# Binder substitutions against a bacterial Archease domain-containing protein

The target is an Archease domain-containing protein from Bacteria.

Target sequence: MRRSMEWAMTTDVYRFEFDDRATREEAELTLHLATYAVEGLFGAARVRMDVGYHVDEPRHAITIDGTTDVGAALVQVFTSLALREFGEEAFRVRRMPVPTAAEGRAA

Starting minibinder sequence: MSISKEEFKKIIKLILEAIIKKAKGSKKSDKRELIEELKKIFDKYLETMSIEAQIYFLKKKLRELLQ

Here is the predicted structure of the unmutated complex.
Amino acid sequence: MRRSMEWAMTTDVYRFEFDDRATREEAELTLHLATYAVEGLFGAARVRMDVGYHVDEPRHAITIDGTTDVGAALVQVFTSLALREFGEEAFRVRRMPVPTAAEGRAA
Amino acid sequence: MSISKEEFKKIIKLILEAIIKKAKGSKKSDKRELIEELKKIFDKYLETMSIEAQIYFLKKKLRELLQ
């Protein structure tokens, strides 16, 4: 079982920056769909406990906590859906290895 | 893109199942019957619709559910 190796080596927060408010608003709904897919994979209790994201409205950005297996799956599903829906040129994705996002959110 | 067409189909079906389950948990049984009917139609359309159209359809149903 690979779980015995390491369990918190790195923490990654993913920042999605959209071109405008309308695209970011549509992406929030897309994120909701992604959350439902992840719920099917991990169950509602895990999603309720482990899914975390923030919307930075002035900057048209969504930041998703990818530090758990649930969060990482959410990032992957959301990115895949967003790429199909909006195209590669409609947003940028930045990976930020930040333990502070986990600390601030876990409280 | 790292997600295959087969993986997209699984993701879309998981989302549809979640929407149907949330609708079944609603106090209104007619929403549940409507969603089950749409599930049958969506399964029929799945390979004939573009993925973009499928996402748009699901977002539309999610909006209806959340109202």

All structures and binding changes described here are computational predictions, not experimental observations.

## Round 1: p.Lys9Tyr + p.Ala18Ile + p.Ile55Leu + p.Leu58Ile

Predicted binding is reduced, so the starting design remains the current lead. On binder helix 1, Ile18 extends from target Tyr36 to Glu39 and Gly40, while position 9 has no steady contact before or after. On helix 3, Ile58 keeps target Leu33, but Leu55 holds only Leu81 and loses Glu85. Binder Leu62 also leaves target His32. The altered branching may disturb how helix 3 sits.

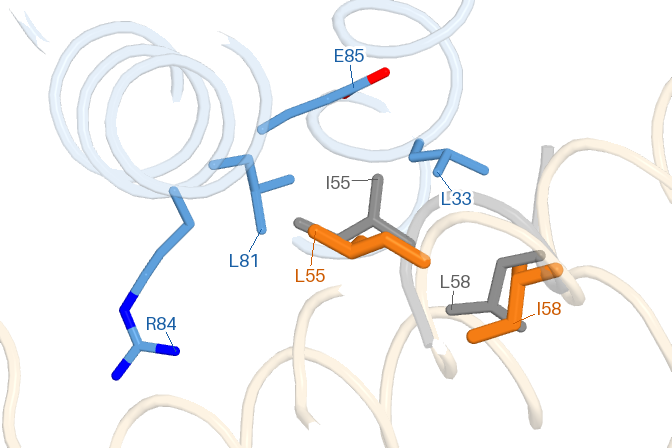
p.Ile55Leu and p.Leu58Ile beside target Leu33, Leu81, Arg84 and Glu85, with old side chains gray, new ones orange and target residues blue. Here and below, any dashes link polar atoms that lie close in one sampled model; only those that persist from model to model count as bonds in the text.

## Round 2: p.Ile3Leu + p.Lys22Val

The modelled interaction gets stronger, and this pair enters the current lead. In the binder's N-terminal loop, Leu3 touches target Gln76 as well as Ser80. On helix 1, Val22 gives up lysine's salt bridge to target Glu39 but stays against Tyr36, and binder Ile11 gains target Ala37. The salt bridge appears dispensable, though neither substitution can be credited alone.

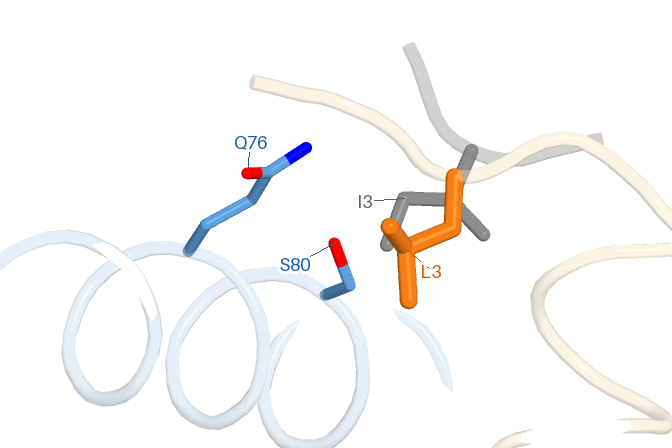
p.Ile3Leu with target Gln76 and Ser80.

## Round 3: p.Ile51Gln + p.Leu62Gln

These helix 3 substitutions are predicted to be severely damaging, and no reliable binding arrangement emerges. In the current lead, Ile51 rests on target Arg84, and Leu62 sits among Leu29, His32, Leu33 and Tyr36. Burying a polar amide in that largely hydrophobic patch is a likely cost, although Gln51 may contribute.

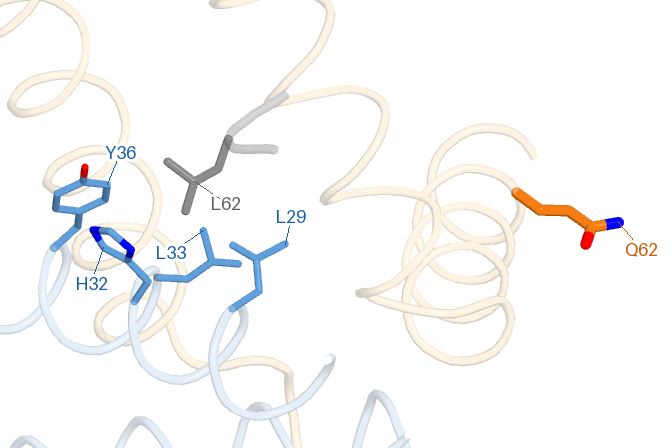
p.Leu62Gln, overlaid on the current lead's pose, with target Leu29, His32, Leu33 and Tyr36.

## Round 4: p.Leu14Ile + p.Ala18Glu + p.Arg32Lys + p.Ile35Val

Predicted binding is essentially unchanged, and the current lead stays. On helix 1, Ile14 adds target Ala37 to the Gly40 and Leu41 contacts of leucine. Glu18 keeps target Tyr36 but brings its negative charge close to Glu39, so better packing and repulsion may cancel. Binder Glu7 also picks up target Met5. Positions 32 and 35, on helix 2, make no lasting target contact in either form.

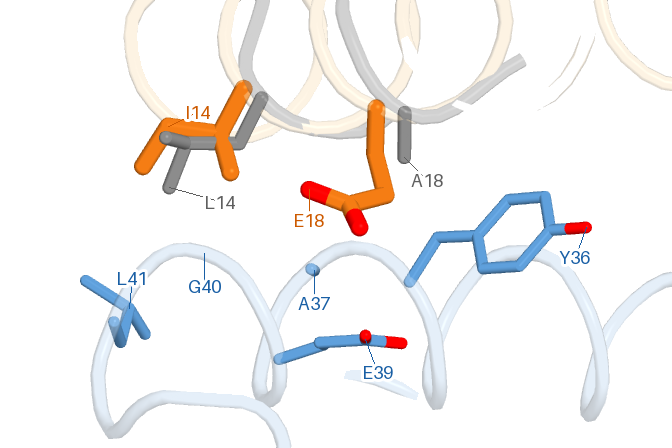
p.Leu14Ile and p.Ala18Glu with target Tyr36, Ala37, Glu39, Gly40 and Leu41.

## Round 5: p.Phe8Glu + p.Glu52Tyr

The pair is predicted to be tolerated, with no clear gain, and is not kept. On helix 1, Glu8 trades phenylalanine's packing against target Ser80, Leu81 and Arg84 for a salt bridge to Arg84. On helix 3, Tyr52 gives up its predecessor's bridge to that arginine and leans on target Glu85. Binder Met1 loses its backbone hydrogen bond to target Ser80. Arg84 thus keeps an acidic partner, which may explain the even result.

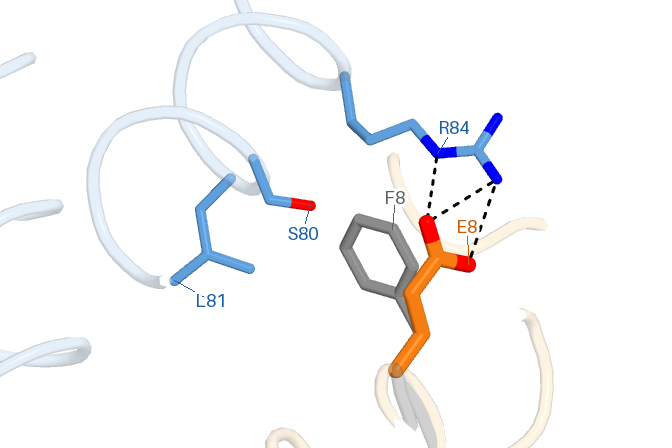
p.Phe8Glu with target Ser80, Leu81 and Arg84.

## Round 6: p.Met1Arg + p.Ile55Tyr

The modelled interaction gets much weaker. At the binder's N-terminus, Arg1 loses methionine's packing on target Val75 and Thr79 and the backbone hydrogen bond to Ser80. Tyr55 keeps target Leu81, reaches Leu33 and hydrogen-bonds to Glu85, yet binder Phe8, Ile11 and Ile51 each lose a contact. The large ring may push its neighbours off the surface, or the detached terminus may loosen them.

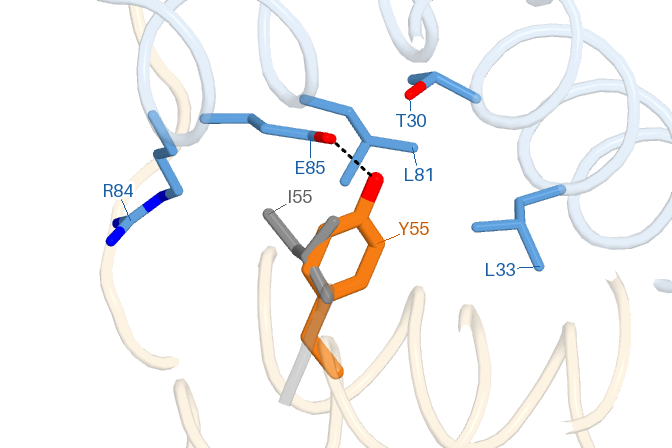
p.Ile55Tyr with target Thr30, Leu33, Leu81, Arg84 and Glu85.

## Round 7: p.Met1Leu + p.Ile11Met + p.Ala18Phe + p.Val22Tyr

Predicted binding is sharply reduced. Leu1 retains only target Thr79. Along helix 1, Met11 adds target Leu41 and Phe18 adds Glu39, but Tyr22 lacks valine's hold on Tyr36. Binder Leu3 gains target Val77, while Leu62 and Leu66 on helix 3 both leave His32. Two new rings near target Tyr36 may crowd this end of the interface.

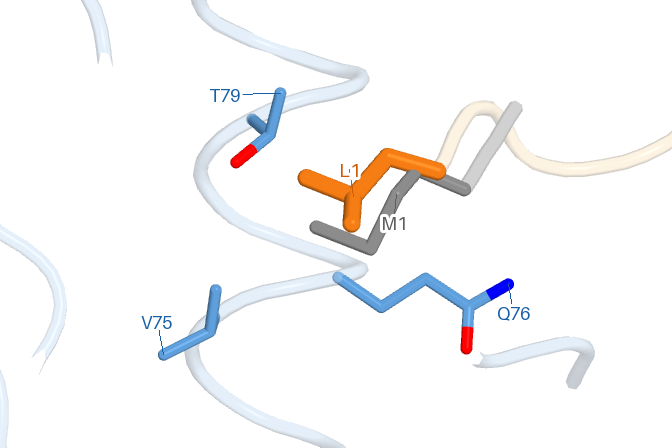
p.Met1Leu with target Val75, Gln76 and Thr79.

## Round 8: p.Ile19Phe + p.Val22Asn + p.Ile51Thr + p.Glu52Asp

This set is predicted to be harmful. Both helix 1 positions keep target Tyr36, with Phe19 adding Leu33 and Asn22 hydrogen-bonding to Glu39. On helix 3, Thr51 still touches target Arg84, but the shorter Asp52 only grazes it and loses the salt bridge. Despite small gains at binder positions 14 and 18, Ile11 leaves target Ala37 and Val77, and Leu3 leaves Gln76. These losses plausibly outweigh the additions.

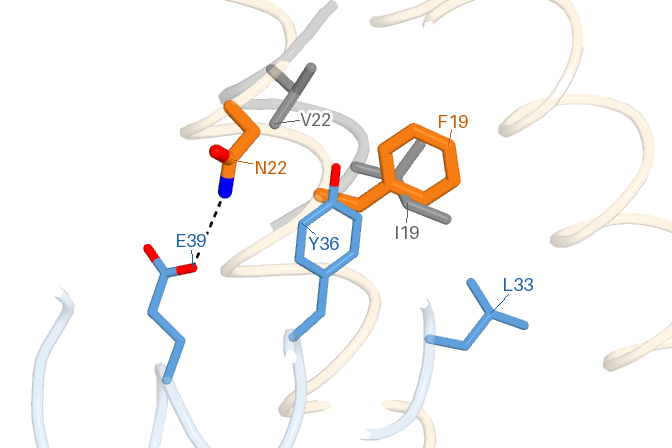
p.Ile19Phe and p.Val22Asn with target Leu33, Tyr36 and Glu39.

## Round 9: p.Leu3Thr + p.Ile15Val + p.Leu58Lys + p.Lys59Arg

Predicted binding is drastically reduced, and the model cannot place the binder with confidence. In the current lead, Leu3 lies against target Gln76 and Ser80, and Ile15 and Leu58 both cover Leu33. Binder Lys59 forms salt bridges with target Glu26 and Glu85 and hydrogen bonds to Thr30 and the Glu26 backbone. Arginine keeps the charge but may not fit this network. A new charge beside Leu33 and smaller residues at 3 and 15 are also possible causes.

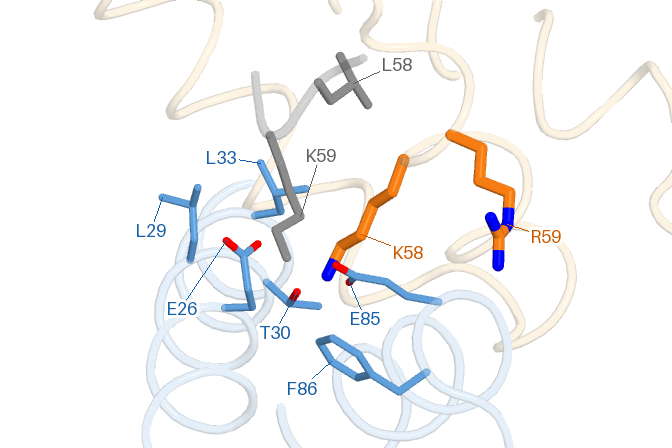
p.Lys59Arg and p.Leu58Lys, overlaid on the current lead's pose, with target Glu26, Leu29, Thr30, Leu33, Glu85 and Phe86.

## Round 10: p.Leu3Ile + p.Ala18Gly

The modelled interaction gets weaker. Ile3 touches target Gln76 and Ser80 just as leucine does, so its contacts explain little. Gly18 only brushes target Tyr36, and glycine tends to destabilize a helix. Binder Leu14 gains target Ala37, but Ile11 loses it, Leu66 leaves His32, and Met1 loses its hydrogen bond to Ser80. A looser helix 1 could account for this.

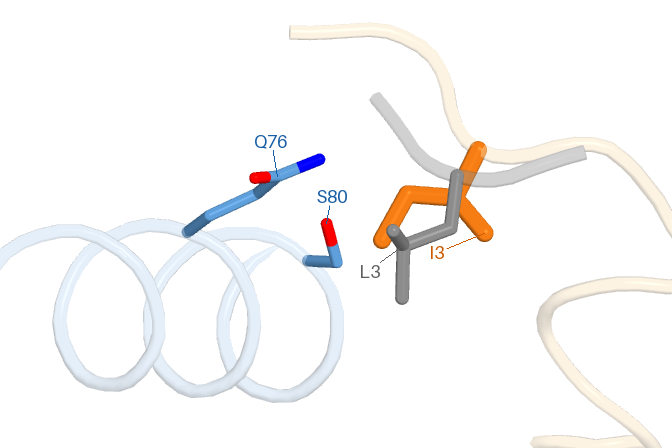
p.Leu3Ile with target Gln76 and Ser80.

## Round 11: p.Lys5Ser + p.Phe8Leu + p.Leu14Ile + p.Leu58Ala

The combination is predicted to be advantageous and becomes the current lead. On helix 1, Ser5 hydrogen-bonds to target Arg84, where lysine had no steady partner and carried a like charge. Leu8 keeps target Ser80 and Arg84 but releases Leu81, and Ile14 again adds Ala37. On helix 3, Ala58 still reaches target Leu33.

Binder Leu3 gains target Val77, Ile55 gains Arg84, and the Met1 backbone hydrogen bond moves from Ser80 to Gln76. Smaller side chains at 8 and 58 may let the binder settle closer, but no single contribution is isolated.

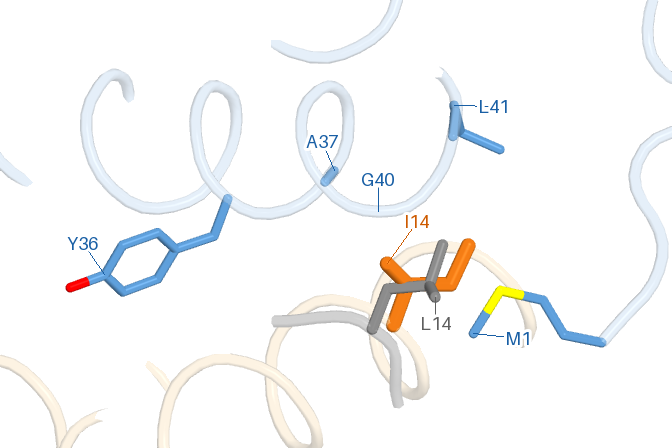
p.Leu14Ile with target Met1, Tyr36, Ala37, Gly40 and Leu41.

## Round 12: p.Met1Leu + p.Ser5Tyr + p.Leu8Tyr + p.Ile14Val

Predicted binding is greatly reduced. Leu1 loses target Gln76 and Thr79 and only skims Ser80, while Tyr5 forfeits the hydrogen bond to Arg84. Val14, one carbon shorter, no longer reaches target Leu41. Tyr8 adds target Leu81 and a hydrogen bond to the Ser80 backbone, apparently too little to make up for the rest.

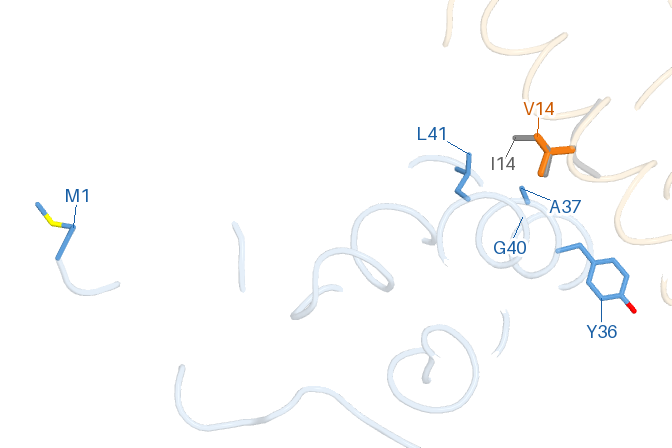
p.Ile14Val with target Met1, Tyr36, Ala37, Gly40 and Leu41.

## Round 13: p.Met1Gln + p.Ile11Tyr + p.Val22Phe + p.Ile55Thr

These substitutions are predicted to be very harmful. Tyr11 adds target Leu41 to Ala37 and Val77, and binder Leu8 gains Leu81. However, Gln1, Phe22 and Thr55 keep only faint contacts where their predecessors held target Gln76 and Thr79, Tyr36, and Leu81 and Arg84, respectively. Binder Ile14 also leaves target Gly40, and Leu62 leaves Leu33. The ring at 11 may act as a wedge, while threonine is probably too small and polar to cover Leu81.

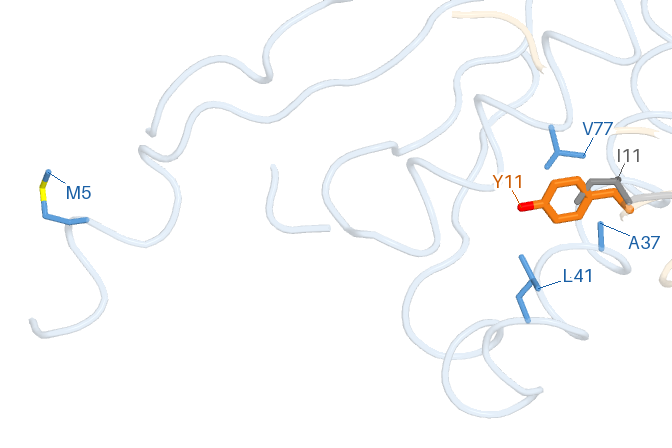
p.Ile11Tyr with target Met5, Ala37, Leu41 and Val77.

## Round 14: p.Ile11Glu + p.Ile55Leu

The modelled interaction gets far weaker, with no dependable pose. In the current lead, Ile11 covers target Ala37 and Val77, and Ile55 covers Leu81 and Arg84. Since a design with Leu55 still docks in round 1, the likelier cause is Glu11, which would bury a charge against nonpolar side chains.

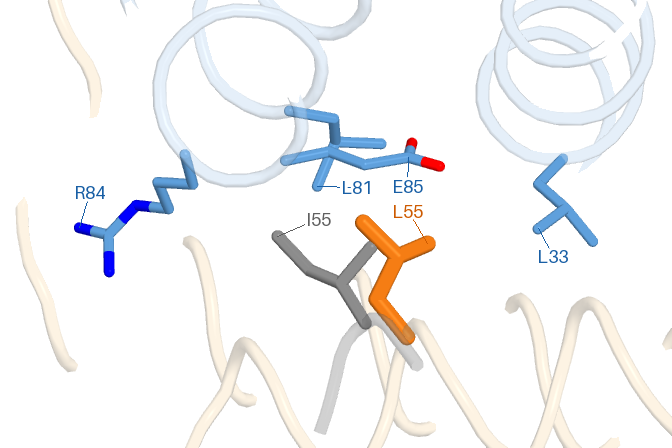
p.Ile55Leu with target Leu33, Leu81, Arg84 and Glu85.

## Round 15: p.Ile11Met + p.Ile15Lys + p.Glu52Gln + p.Ala58Phe

The set is predicted to be highly damaging, and the binder's placement becomes uncertain. Lys15 would put a charge where isoleucine meets target Leu33 and Ala37, and Phe58 would add bulk beside Leu33. Neutral Gln52 cannot form the salt bridge to target Arg84. Met11 replaces the isoleucine over Ala37 and Val77 but permits docking in round 7, so it is a less likely sole cause.

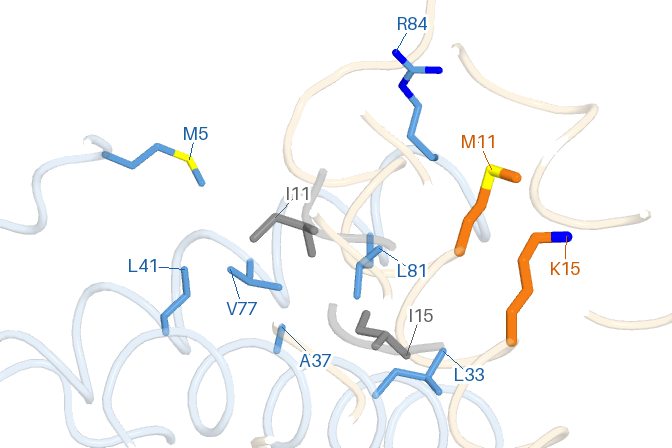
p.Ile15Lys and p.Ile11Met, overlaid on the current lead's pose, with target Met5, Leu33, Ala37, Leu41, Val77, Leu81 and Arg84.

## Round 16: p.Ile14Leu + p.Ile19Val

Predicted binding is strongly reduced despite two conservative helix 1 substitutions. Leu14 keeps target Gly40 and Leu41 but loses Ala37. The shorter Val19 no longer holds target Tyr36, and binder Leu66 leaves His32. Both positions seem sensitive to exact shape, although these few losses do not fully explain so large a drop.

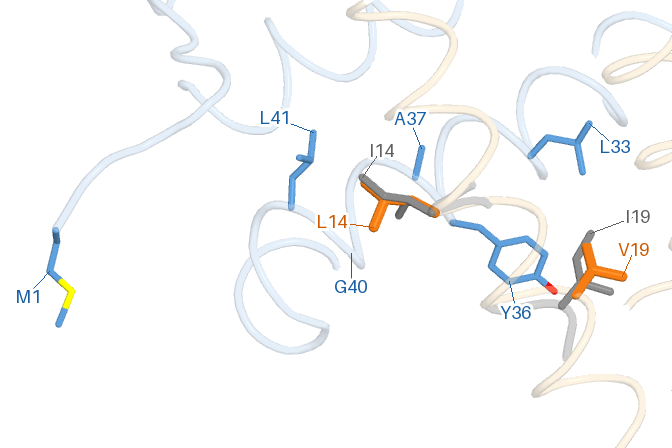
p.Ile14Leu and p.Ile19Val with target Met1, Leu33, Tyr36, Ala37, Gly40 and Leu41.

## The resulting design

The round 11 design is the best overall, with a confidently modelled interface and predicted binding far above the start. It carries p.Ile3Leu + p.Lys5Ser + p.Phe8Leu + p.Leu14Ile + p.Lys22Val + p.Leu58Ala.

Final sequence: MSLSSEELKKIIKIILEAIIKVAKGSKKSDKRELIEELKKIFDKYLETMSIEAQIYFAKKKLRELLQ

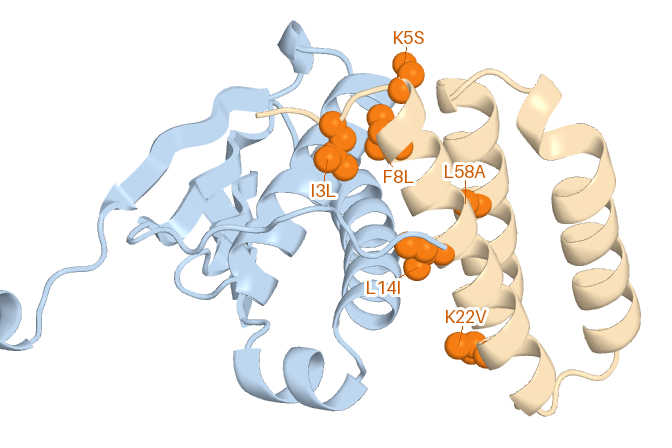
The whole final complex, with the target pale blue, the binder pale orange and side chains that differ from the start as orange spheres.

## What this target wants from a binder

The predictions favor aliphatic side chains on binder helices 1 and 3, though every preference is inferred from combined substitutions. Isoleucines at 11, 14 and 15 cover target Leu33, Ala37, Gly40, Leu41 and Val77. Binder Ala18, Ile19 and Val22 meet target Tyr36. On helix 3, Ile55 covers target Leu81, alanine suffices at 58, and Leu62 fills the patch formed by Leu29, His32, Leu33 and Tyr36.

Around this core, the favored design keeps binder Lys59 between target Glu26 and Glu85, with Arg63 also pairing with Glu26. Target Arg84 takes an acidic partner, Glu52, along with a hydrogen bond from Ser5 and packing from Leu8 and Ile51. Binder Met1 and Leu3 hold the N-terminal loop against the target helix from Gln76 to Ser80.

The predictions argue against charged or polar residues at binder positions 11, 15, 55, 58 and 62, rings at 11, 18, 22, 55 and 58, shortening Ile14 or Ile19, and replacing Met1. Extra contacts from a larger side chain are not favored when other parts of the interface come loose.